# Designing a minibinder for the Tol-Pal-associated acyl-CoA thioesterase

An exposed β-strand presents a binder with a mixed chemical problem. Its backbone offers hydrogen bonds in a fixed geometry, while its side chains can put charge and grease right next to each other. The site on this Tol-Pal system-associated acyl-CoA thioesterase from Pseudomonadota had such a strand, rich in arginine and flanked by a helix and several loops.

Target sequence: MIGPFRYRVYWEDTDAGGVVYHARYLHFFERARSDWLRAMGYPQSALQERENRLFVVRRMRLDFIAPARLEDELAVVVGVEHLRAASLTFDQALLRGDDCLCRARVEVACLRASDFRPVRLPANLRTAIDGRLEPDETSTPNRKESRQQ

Starting design, an 84-residue minibinder: GRLEIELDLFSGEIYFYGSGEDDKEFAEKLVAKYNKRFKSALLAILDAAVDALNAENLTDEEYEKIAKKYDKIMKENGFEFVKR

A model of the two together, with the target as the first chain:
């Protein structure tokens, strides 16, 4: 199992009261995805230089359960919910000890780095991800319960 | 209260399940950051292309047809690809 990836909360992550800004959670999740890819043999620079690929976030769902605070040591779990030909959906959790503070479902699209055209994931990366997928009976939840604001 | 946010960064759609004006502001800033990097028309075309390329059981021939179709649509909408 790759991960979890550990990060400590510093003042730069927090408001004046030491509570982590919601926007900073995206940074922790993004770093964990990058570290996950690196551990798979595909650091972002190699993906771009050798495979002419990059990932951009297409969709995300965030569930803010409880606040992270100054000095917390966070563990970010990185799972793959869904592997598609041109996209990859991560299922991530941000933990403090045994407590889940935030969950993220993040779909990234694979683009050709030279011209941003959507393309298939590299075959070797897709095979490596496939070999690490966990069996999962959980159905995909309905993601649109409310209208836009 | 528990807050859930859903962002579709290619369409620019934001969904809130809960309350909080500060959280709305950060979500809108993230969407605006994407619109600054990519024109909204390009994002809509990319969104459709990803869905088409994700279709199950595409042969390599079918994949190439779809890729060529969306490349043409991008060019017709004034998007030019320049190697950097």
């Amino acid at each position: 199992m790759i991960g979890p990836f550990r990060y400590r909360v510093y003042w730069e992550d927090t408001d004046a009261g030491g509570v982590v800004y919601h926007a900073r959670y995206l940074h922790f999740f993004e770093r964990a995805r990058s570290d996950w890819l690196r551990a798979m043999g595909y650091p972002q620079s190699a993906l771009q230089e050798r495979e002419n690929r990059l990932f951009v976030v297409r969709r995300m769902r965030l569930d803010f359960i409880a606040p992270a605070r100054l000095e917390d040591e966070l563990a970010v779990v990185v799972g793959v919910e869904h592997l598609r030909a041109a996209s990859l959906t991560f299922d991530q959790a941000l933990l403090r000890g045994d407590d889940c503070l935030c969950r993220a479902r993040v779909e990234v699209a694979c683009l050709r780095a030279s011209d941003f055209r959507p393309v298939r994931l590299p075959a070797n990366l897709r095979t490596a991800i496939d070999g690490r997928l966990e069996p999962d009976e959980t159905s995909t939840p309905n993601r649109k319960e409310s209208r836009q604001q | 209260g528990r807050l859930e946010i859903e962002l579709d960064l290619f369409s620019g759609e934001i969904y809130f399940y809960g309350s909080g004006e500060d959280d709305k502001e950060f979500a809108e800033k993230l969407v605006a950051k994407y619109n600054k990097r990519f024109k909204s028309a390009l994002l809509a075309i990319l969104d459709a292309a990803v869905d088409a390329l994700n279709a199950e059981n595409l042969t390599d021939e079918e994949y190439e047809k779809i890729a060529k179709k969306y490349d043409k649509i991008m060019k017709e909408n004034g998007f030019e690809f320049v190697k950097r």

The binder's first strand paired with the target's strand between Arg58 and Phe64, and its helices reached toward the target's His22 on one side and Pro118 on the other. A script chose the edits, applying each to the best design so far, here called the template. All structures and binding outcomes were computational predictions, and none was measured.

Trial 1. Asn54Phe replaced a residue in the binder's second helix that touched the target's Arg84 and Ala86 and hydrogen-bonded with Arg84, Ala85, Ala86 and Ser87. The edit was expected to reduce affinity sharply, and the complex could not be modelled with confidence. Phenylalanine has no side-chain donor or acceptor, so it probably dismantled much of this polar network while crowding the loop.

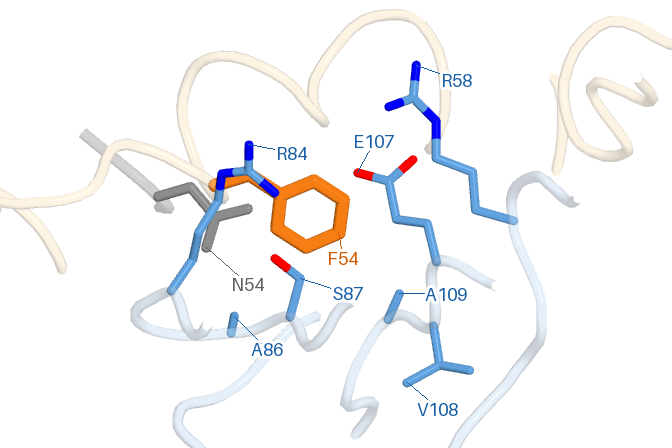
Asn54Phe near the target's Arg84, Ala86 and Ser87, with the old side chain in gray, the new one in orange and target residues in blue. The close-ups each come from a single predicted structure, whose polar contacts are dashed; the text follows the consensus of the predictions, so the two can differ.

Trial 2. In the binder's third helix, Met74 only grazed the target's Pro118. Met74Phe was expected to leave affinity about the same, and the template stayed. The ring rested against the target's Arg117 and Pro118, but the extra contact brought no evident benefit.

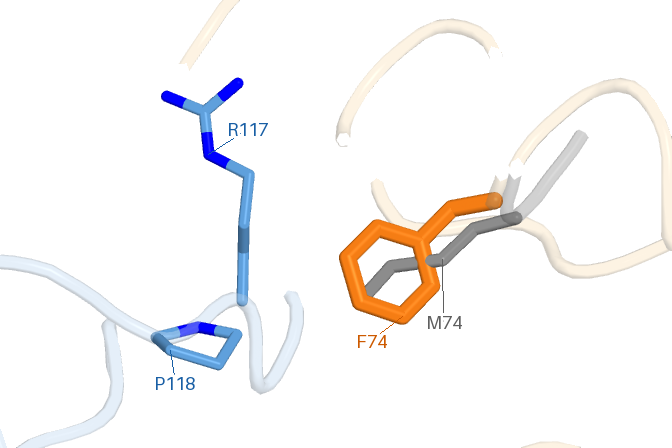
Met74Phe beside the target's Arg117 and Pro118.

Trial 3. Leu7Trp enlarged a residue in the binder's first strand that shared a backbone hydrogen bond with the target's Met60 and lay against its side chain. A large reduction in affinity was expected, with no dependable binding geometry. The indole may have been too bulky to let the strands stay paired.

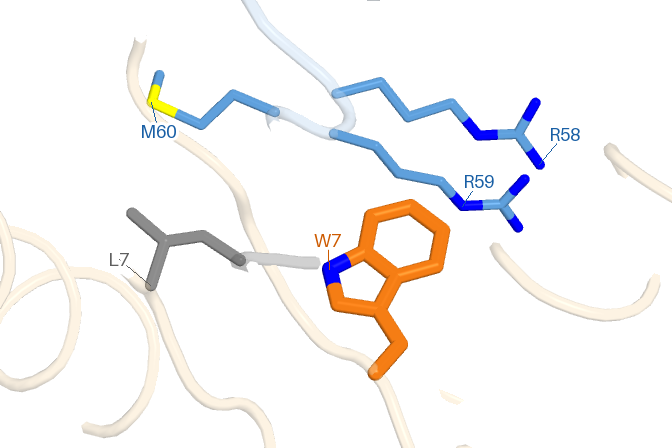
Leu7Trp laid onto the template's pose, near the target's Arg58, Arg59 and Met60.

Trial 4. Just beyond that strand, the binder's Phe10 nestled against the target's Val56, Arg58 and Ala109. Phe10Gln was expected to reduce affinity greatly, and the binder's placement became uncertain. A flexible, polar amide was probably a poor substitute for a ring covering small hydrophobic residues and the hydrocarbon stem of an arginine.

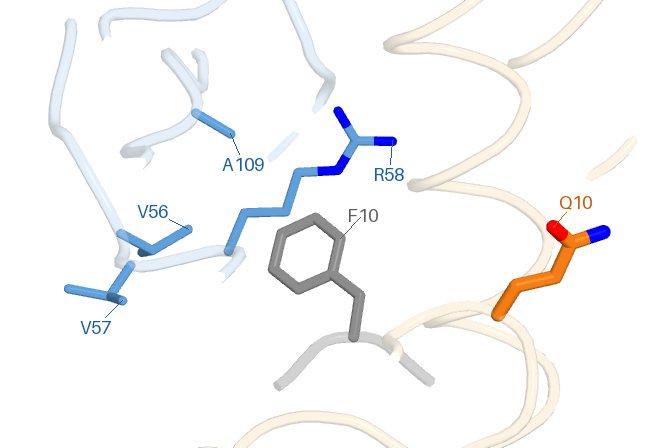
Phe10Gln laid onto the template's pose, with the target's Val56, Val57, Arg58 and Ala109.

Trial 5. Phe38Tyr added a hydroxyl to a binder loop residue that touched the target's Phe116. This was expected to reduce affinity, and it yielded no reliable complex. One possibility is that the hydroxyl had to shed water without finding a new hydrogen-bond partner.

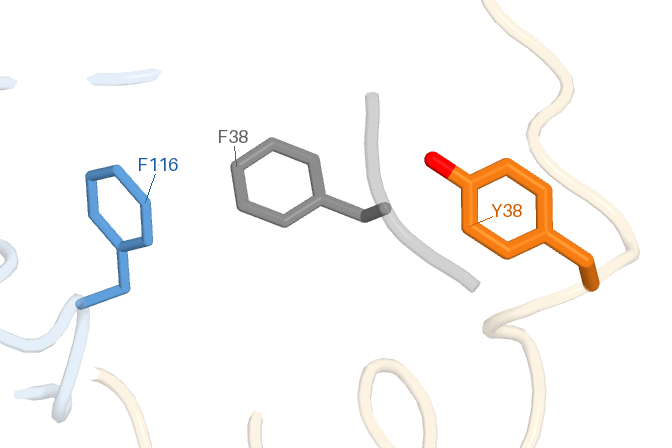
Phe38Tyr laid onto the template's pose, beside the target's Phe116.

Trial 6. The binder's Leu9 leaned on the target's Val57 and made a backbone hydrogen bond with Arg58. With Leu9Lys, affinity was expected to fall steeply, and no trustworthy arrangement emerged. Lysine likely gave up a hydrophobic contact while bringing positive charge to an already positive strand.

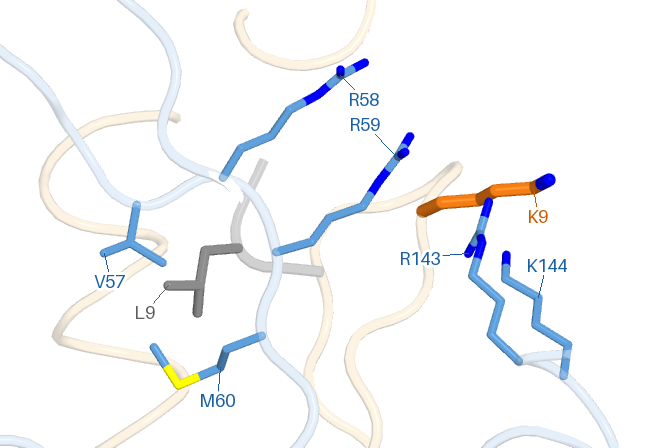
Leu9Lys overlaid on the template's pose, near the target's Val57, Arg58, Arg59 and Met60.

Trial 7. Glu6Lys reversed the charge of a binder strand residue that made only glancing contact with the target's Met60 and Arg61. It was expected to reduce affinity substantially, and the docking was again uncertain. Such light contact hardly explains the result, but charges act at a distance, and the target's Arg59 and Arg61 could have repelled the lysine.

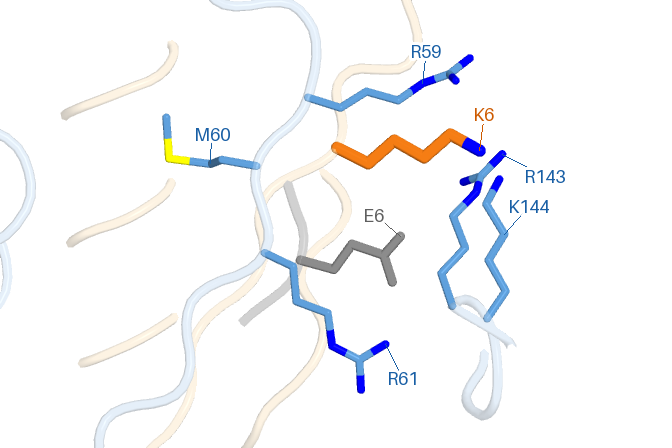
Glu6Lys overlaid on the template's pose, near the target's Arg59, Met60 and Arg61.

Trial 8. In the binder's first helix, Phe26 sat against the target's His22, Ala23 and Leu26. Phe26Trp was expected to enhance affinity greatly and became the template. Tryptophan kept those partners and reached the target's Leu62 as well. The binder's Tyr34 and Phe38 also gained contact with the target's Val56, although its Leu30 and Asn54 parted from Met60 and Ala86, respectively. The broader ring probably filled the space between the target's helix and strand more completely.

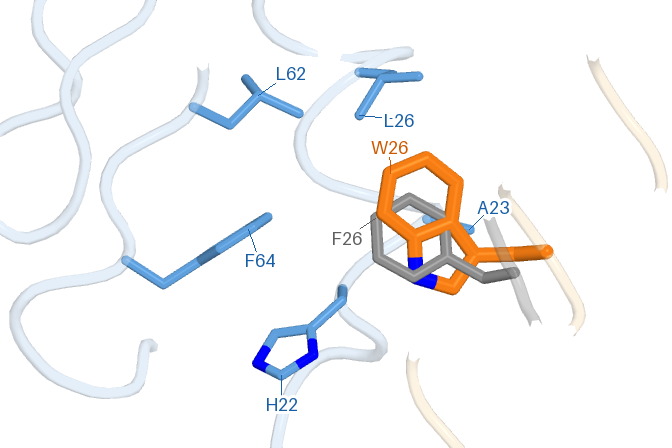
Phe26Trp among the target's His22, Ala23, Leu26, Leu62 and Phe64.

Trial 9. Tyr34Phe removed the hydroxyl from a residue in the binder's first helix that touched the target's Val56 and Val57 and hydrogen-bonded to the backbone of Val57. Reduced affinity was expected. Phenylalanine retained only Val56, which the binder's Phe38 no longer touched. The hydroxyl seems to have fastened the helix to the target's strand.

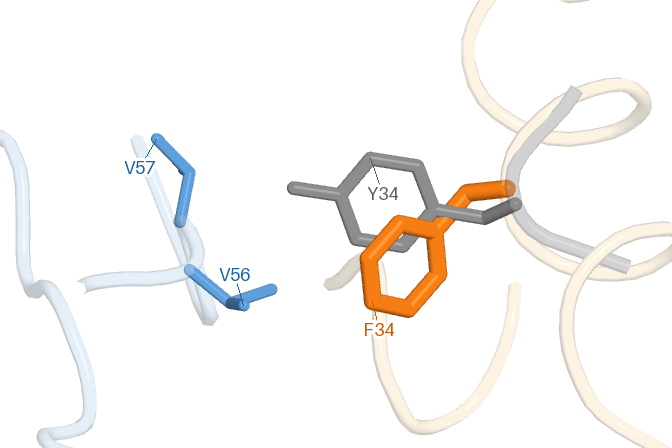
Tyr34Phe beside the target's Val56 and Val57.

Trial 10. Trp26Leu shrank the binder side chain that spanned the target's His22, Ala23, Leu26 and Leu62. The expected reduction in affinity was large. Leucine merely brushed His22 and Ala23, and new contacts elsewhere, including one from the binder's Leu30 to the target's Leu26, did not compensate. Hydrophobicity alone was apparently insufficient without a large, flat ring.

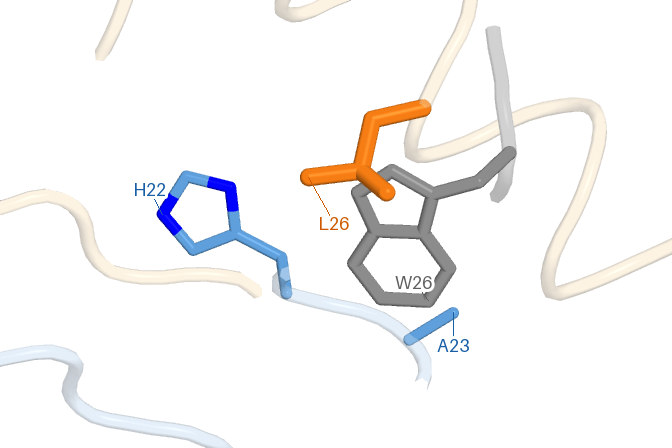
Trp26Leu near the target's His22 and Ala23, with the template laid onto the new pose.

Trial 11. Tyr34Trp put a larger ring where the binder's tyrosine met the target's Val56 and bonded to the backbone of Val57. This was expected to reduce affinity. Like phenylalanine, tryptophan kept only Val56, and the binder's Phe38 lost touch with that residue. Both results pointed to the placement of tyrosine's hydroxyl, which the indole NH did not reproduce.

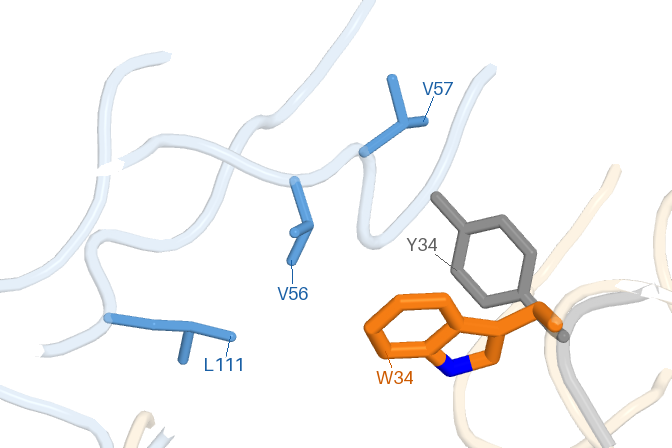
Tyr34Trp with the target's Val56, Val57 and Leu111.

Trial 12. Trp26Arg placed a long, charged side chain where the binder's indole met the target's His22, Ala23, Leu26 and Leu62. Affinity was expected to drop severely, and the model offered no convincing complex. Arginine has the reach, but burying its charge in this mostly nonpolar patch was probably costly.

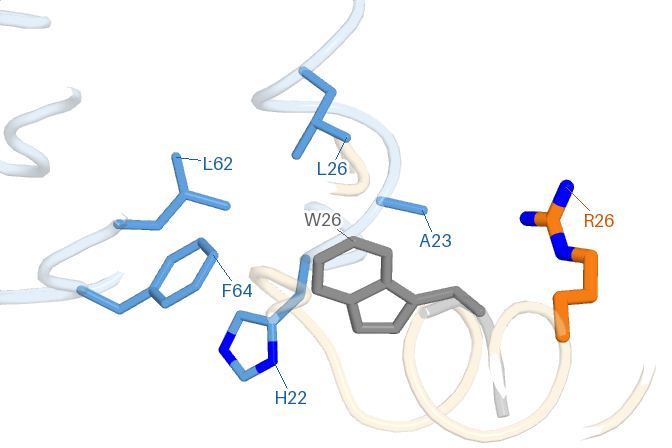
Trp26Arg laid onto the template's pose, among the target's His22, Ala23, Leu26, Leu62 and Phe64.

Trial 13. Leu7Pro altered the binder residue that met the target's Met60 through both backbone and side chain. It was expected to reduce affinity drastically, leaving the binding geometry unresolved. Proline lacks a backbone NH and tends to distort strands. Together with the tryptophan result, this suggested that the position needed a regular backbone and a side chain of moderate size.

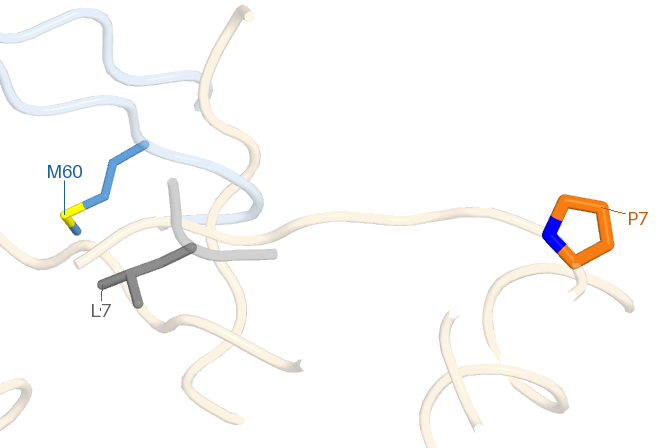
Leu7Pro laid onto the template's pose, opposite the target's Met60.

Trial 14. By now the binder's Met74 lay against the target's Arg117. Met74Glu was expected to reduce affinity. Despite the nearby arginine, glutamate found no lasting partner on the target, and the binder's Trp26 and Tyr34 lost contact with His22 and Val56, respectively. Since phenylalanine had been tolerated, the position seemed to prefer a nonpolar side chain.

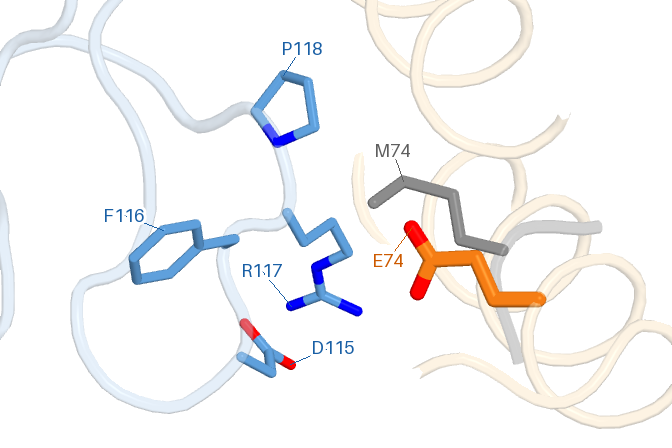
Met74Glu near the target's Asp115, Phe116, Arg117 and Pro118.

Trial 15. Asp23, in the binder's first helix, hydrogen-bonded to the target's His22. Asp23Leu was expected to enhance affinity and was carried forward as the template. Leucine lay against the target's His22 and Phe64, while the binder's Ile5 switched from Phe64 to Leu62, among other small shifts. Extending the hydrophobic patch around the binder's Trp26 was probably worth more than the lost hydrogen bond.

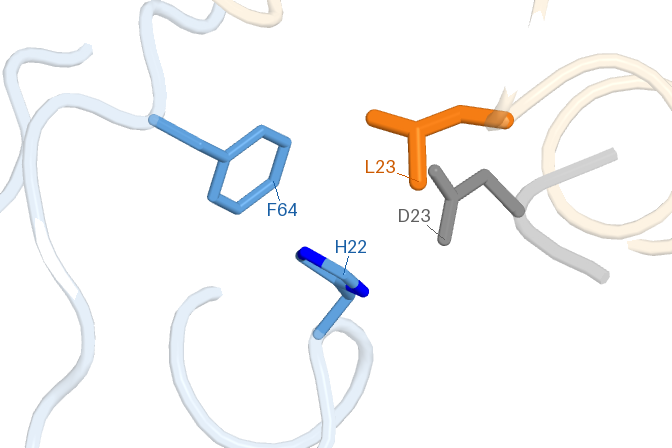
Asp23Leu beside the target's His22 and Phe64.

Trial 16. The binder's strand residue Glu4 formed a salt bridge with the target's Arg61, but also pressed against the like-charged Asp63. Enhanced affinity was expected from Glu4Ile, which became the template. Isoleucine touched both target residues. Other contacts shifted too: the binder's Asp47 gained a salt bridge with the target's Arg59, while its Trp26 left Leu62. Relief of charge repulsion likely helped, as may isoleucine's preference for strands.

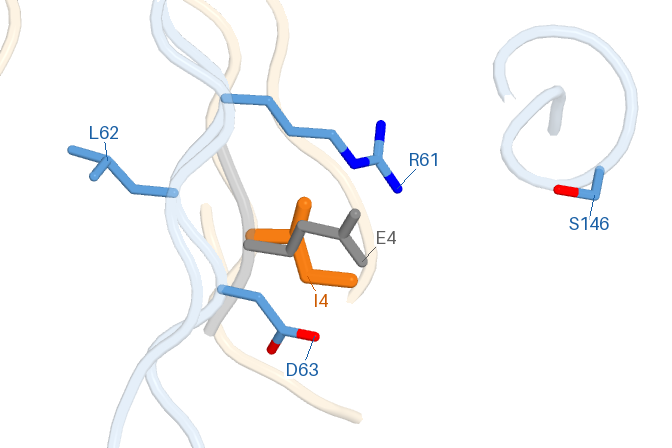
Glu4Ile opposite the target's Arg61, Leu62 and Asp63.

Trial 17. In the binder's third helix, Tyr63 rested on the target's Arg120 and hydrogen-bonded to its backbone. Tyr63Phe was expected to reduce affinity greatly. The ring touched the target's Ala85, Ala86, Val119 and Arg120, but the hydrogen bond was gone, as were the binder's Asp71 salt bridge to Arg112 and its Met74 contact with Arg117. The hydroxyl may have held this helix in a position that broader nonpolar contact could not maintain.

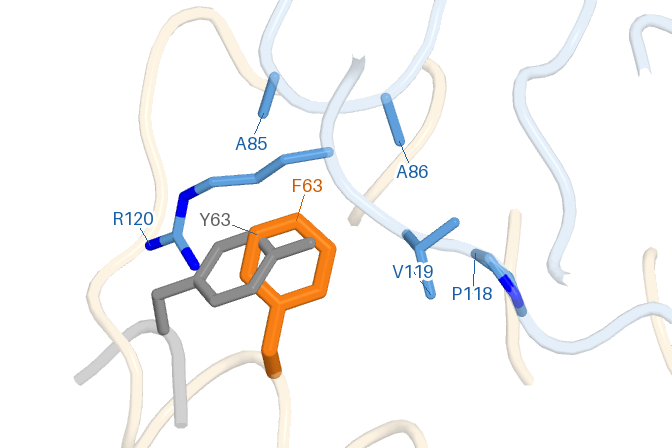
Tyr63Phe among the target's Ala85, Ala86, Pro118, Val119 and Arg120.

The best design came from trial 16 and carried Glu4Ile, Asp23Leu and Phe26Trp. Its interface was modelled with confidence, and its affinity was expected to be much greater than that of the start.

Final design: GRLIIELDLFSGEIYFYGSGEDLKEWAEKLVAKYNKRFKSALLAILDAAVDALNAENLTDEEYEKIAKKYDKIMKENGFEFVKR

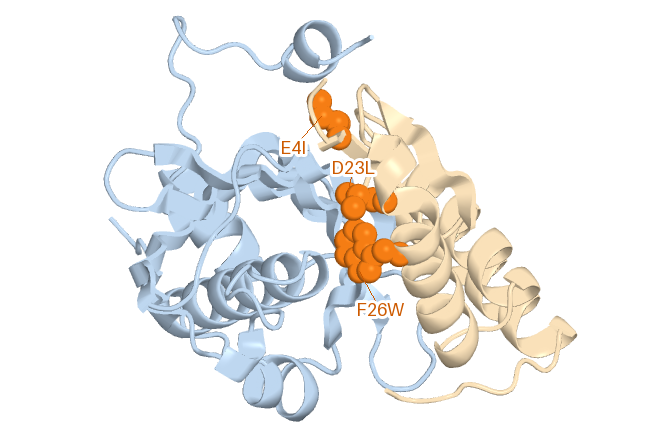
The final complex, with the target in pale blue, the binder in pale orange and side chains that differ from the start as orange spheres.

For this target, the predictions favored an unbroken binder strand paired with the target's Arg58 to Phe64. Along it, they favored isoleucine at binder position 4, where the target's charges were mixed, and an acid at 6, near Arg61. Leucines at 7 and 9 and phenylalanine at 10 supplied the hydrophobic fit. Against the target's His22, Ala23, Leu26 and Phe64, the preferred binder pair was leucine at 23 and tryptophan at 26, with phenylalanine at 38 and a nonpolar residue at 74 facing the target's Phe116 and Arg117.

The predictions also favored keeping the binder's polar links to the target backbone: Tyr34 to Val57, Asn54 to the loop around Ala85, and Tyr63 to Arg120. They argued against trading those links for more hydrophobic surface, putting lysine beside the arginine-rich strand, placing proline or tryptophan at binder position 7, and introducing polar or charged groups where nonpolar side chains covered the target.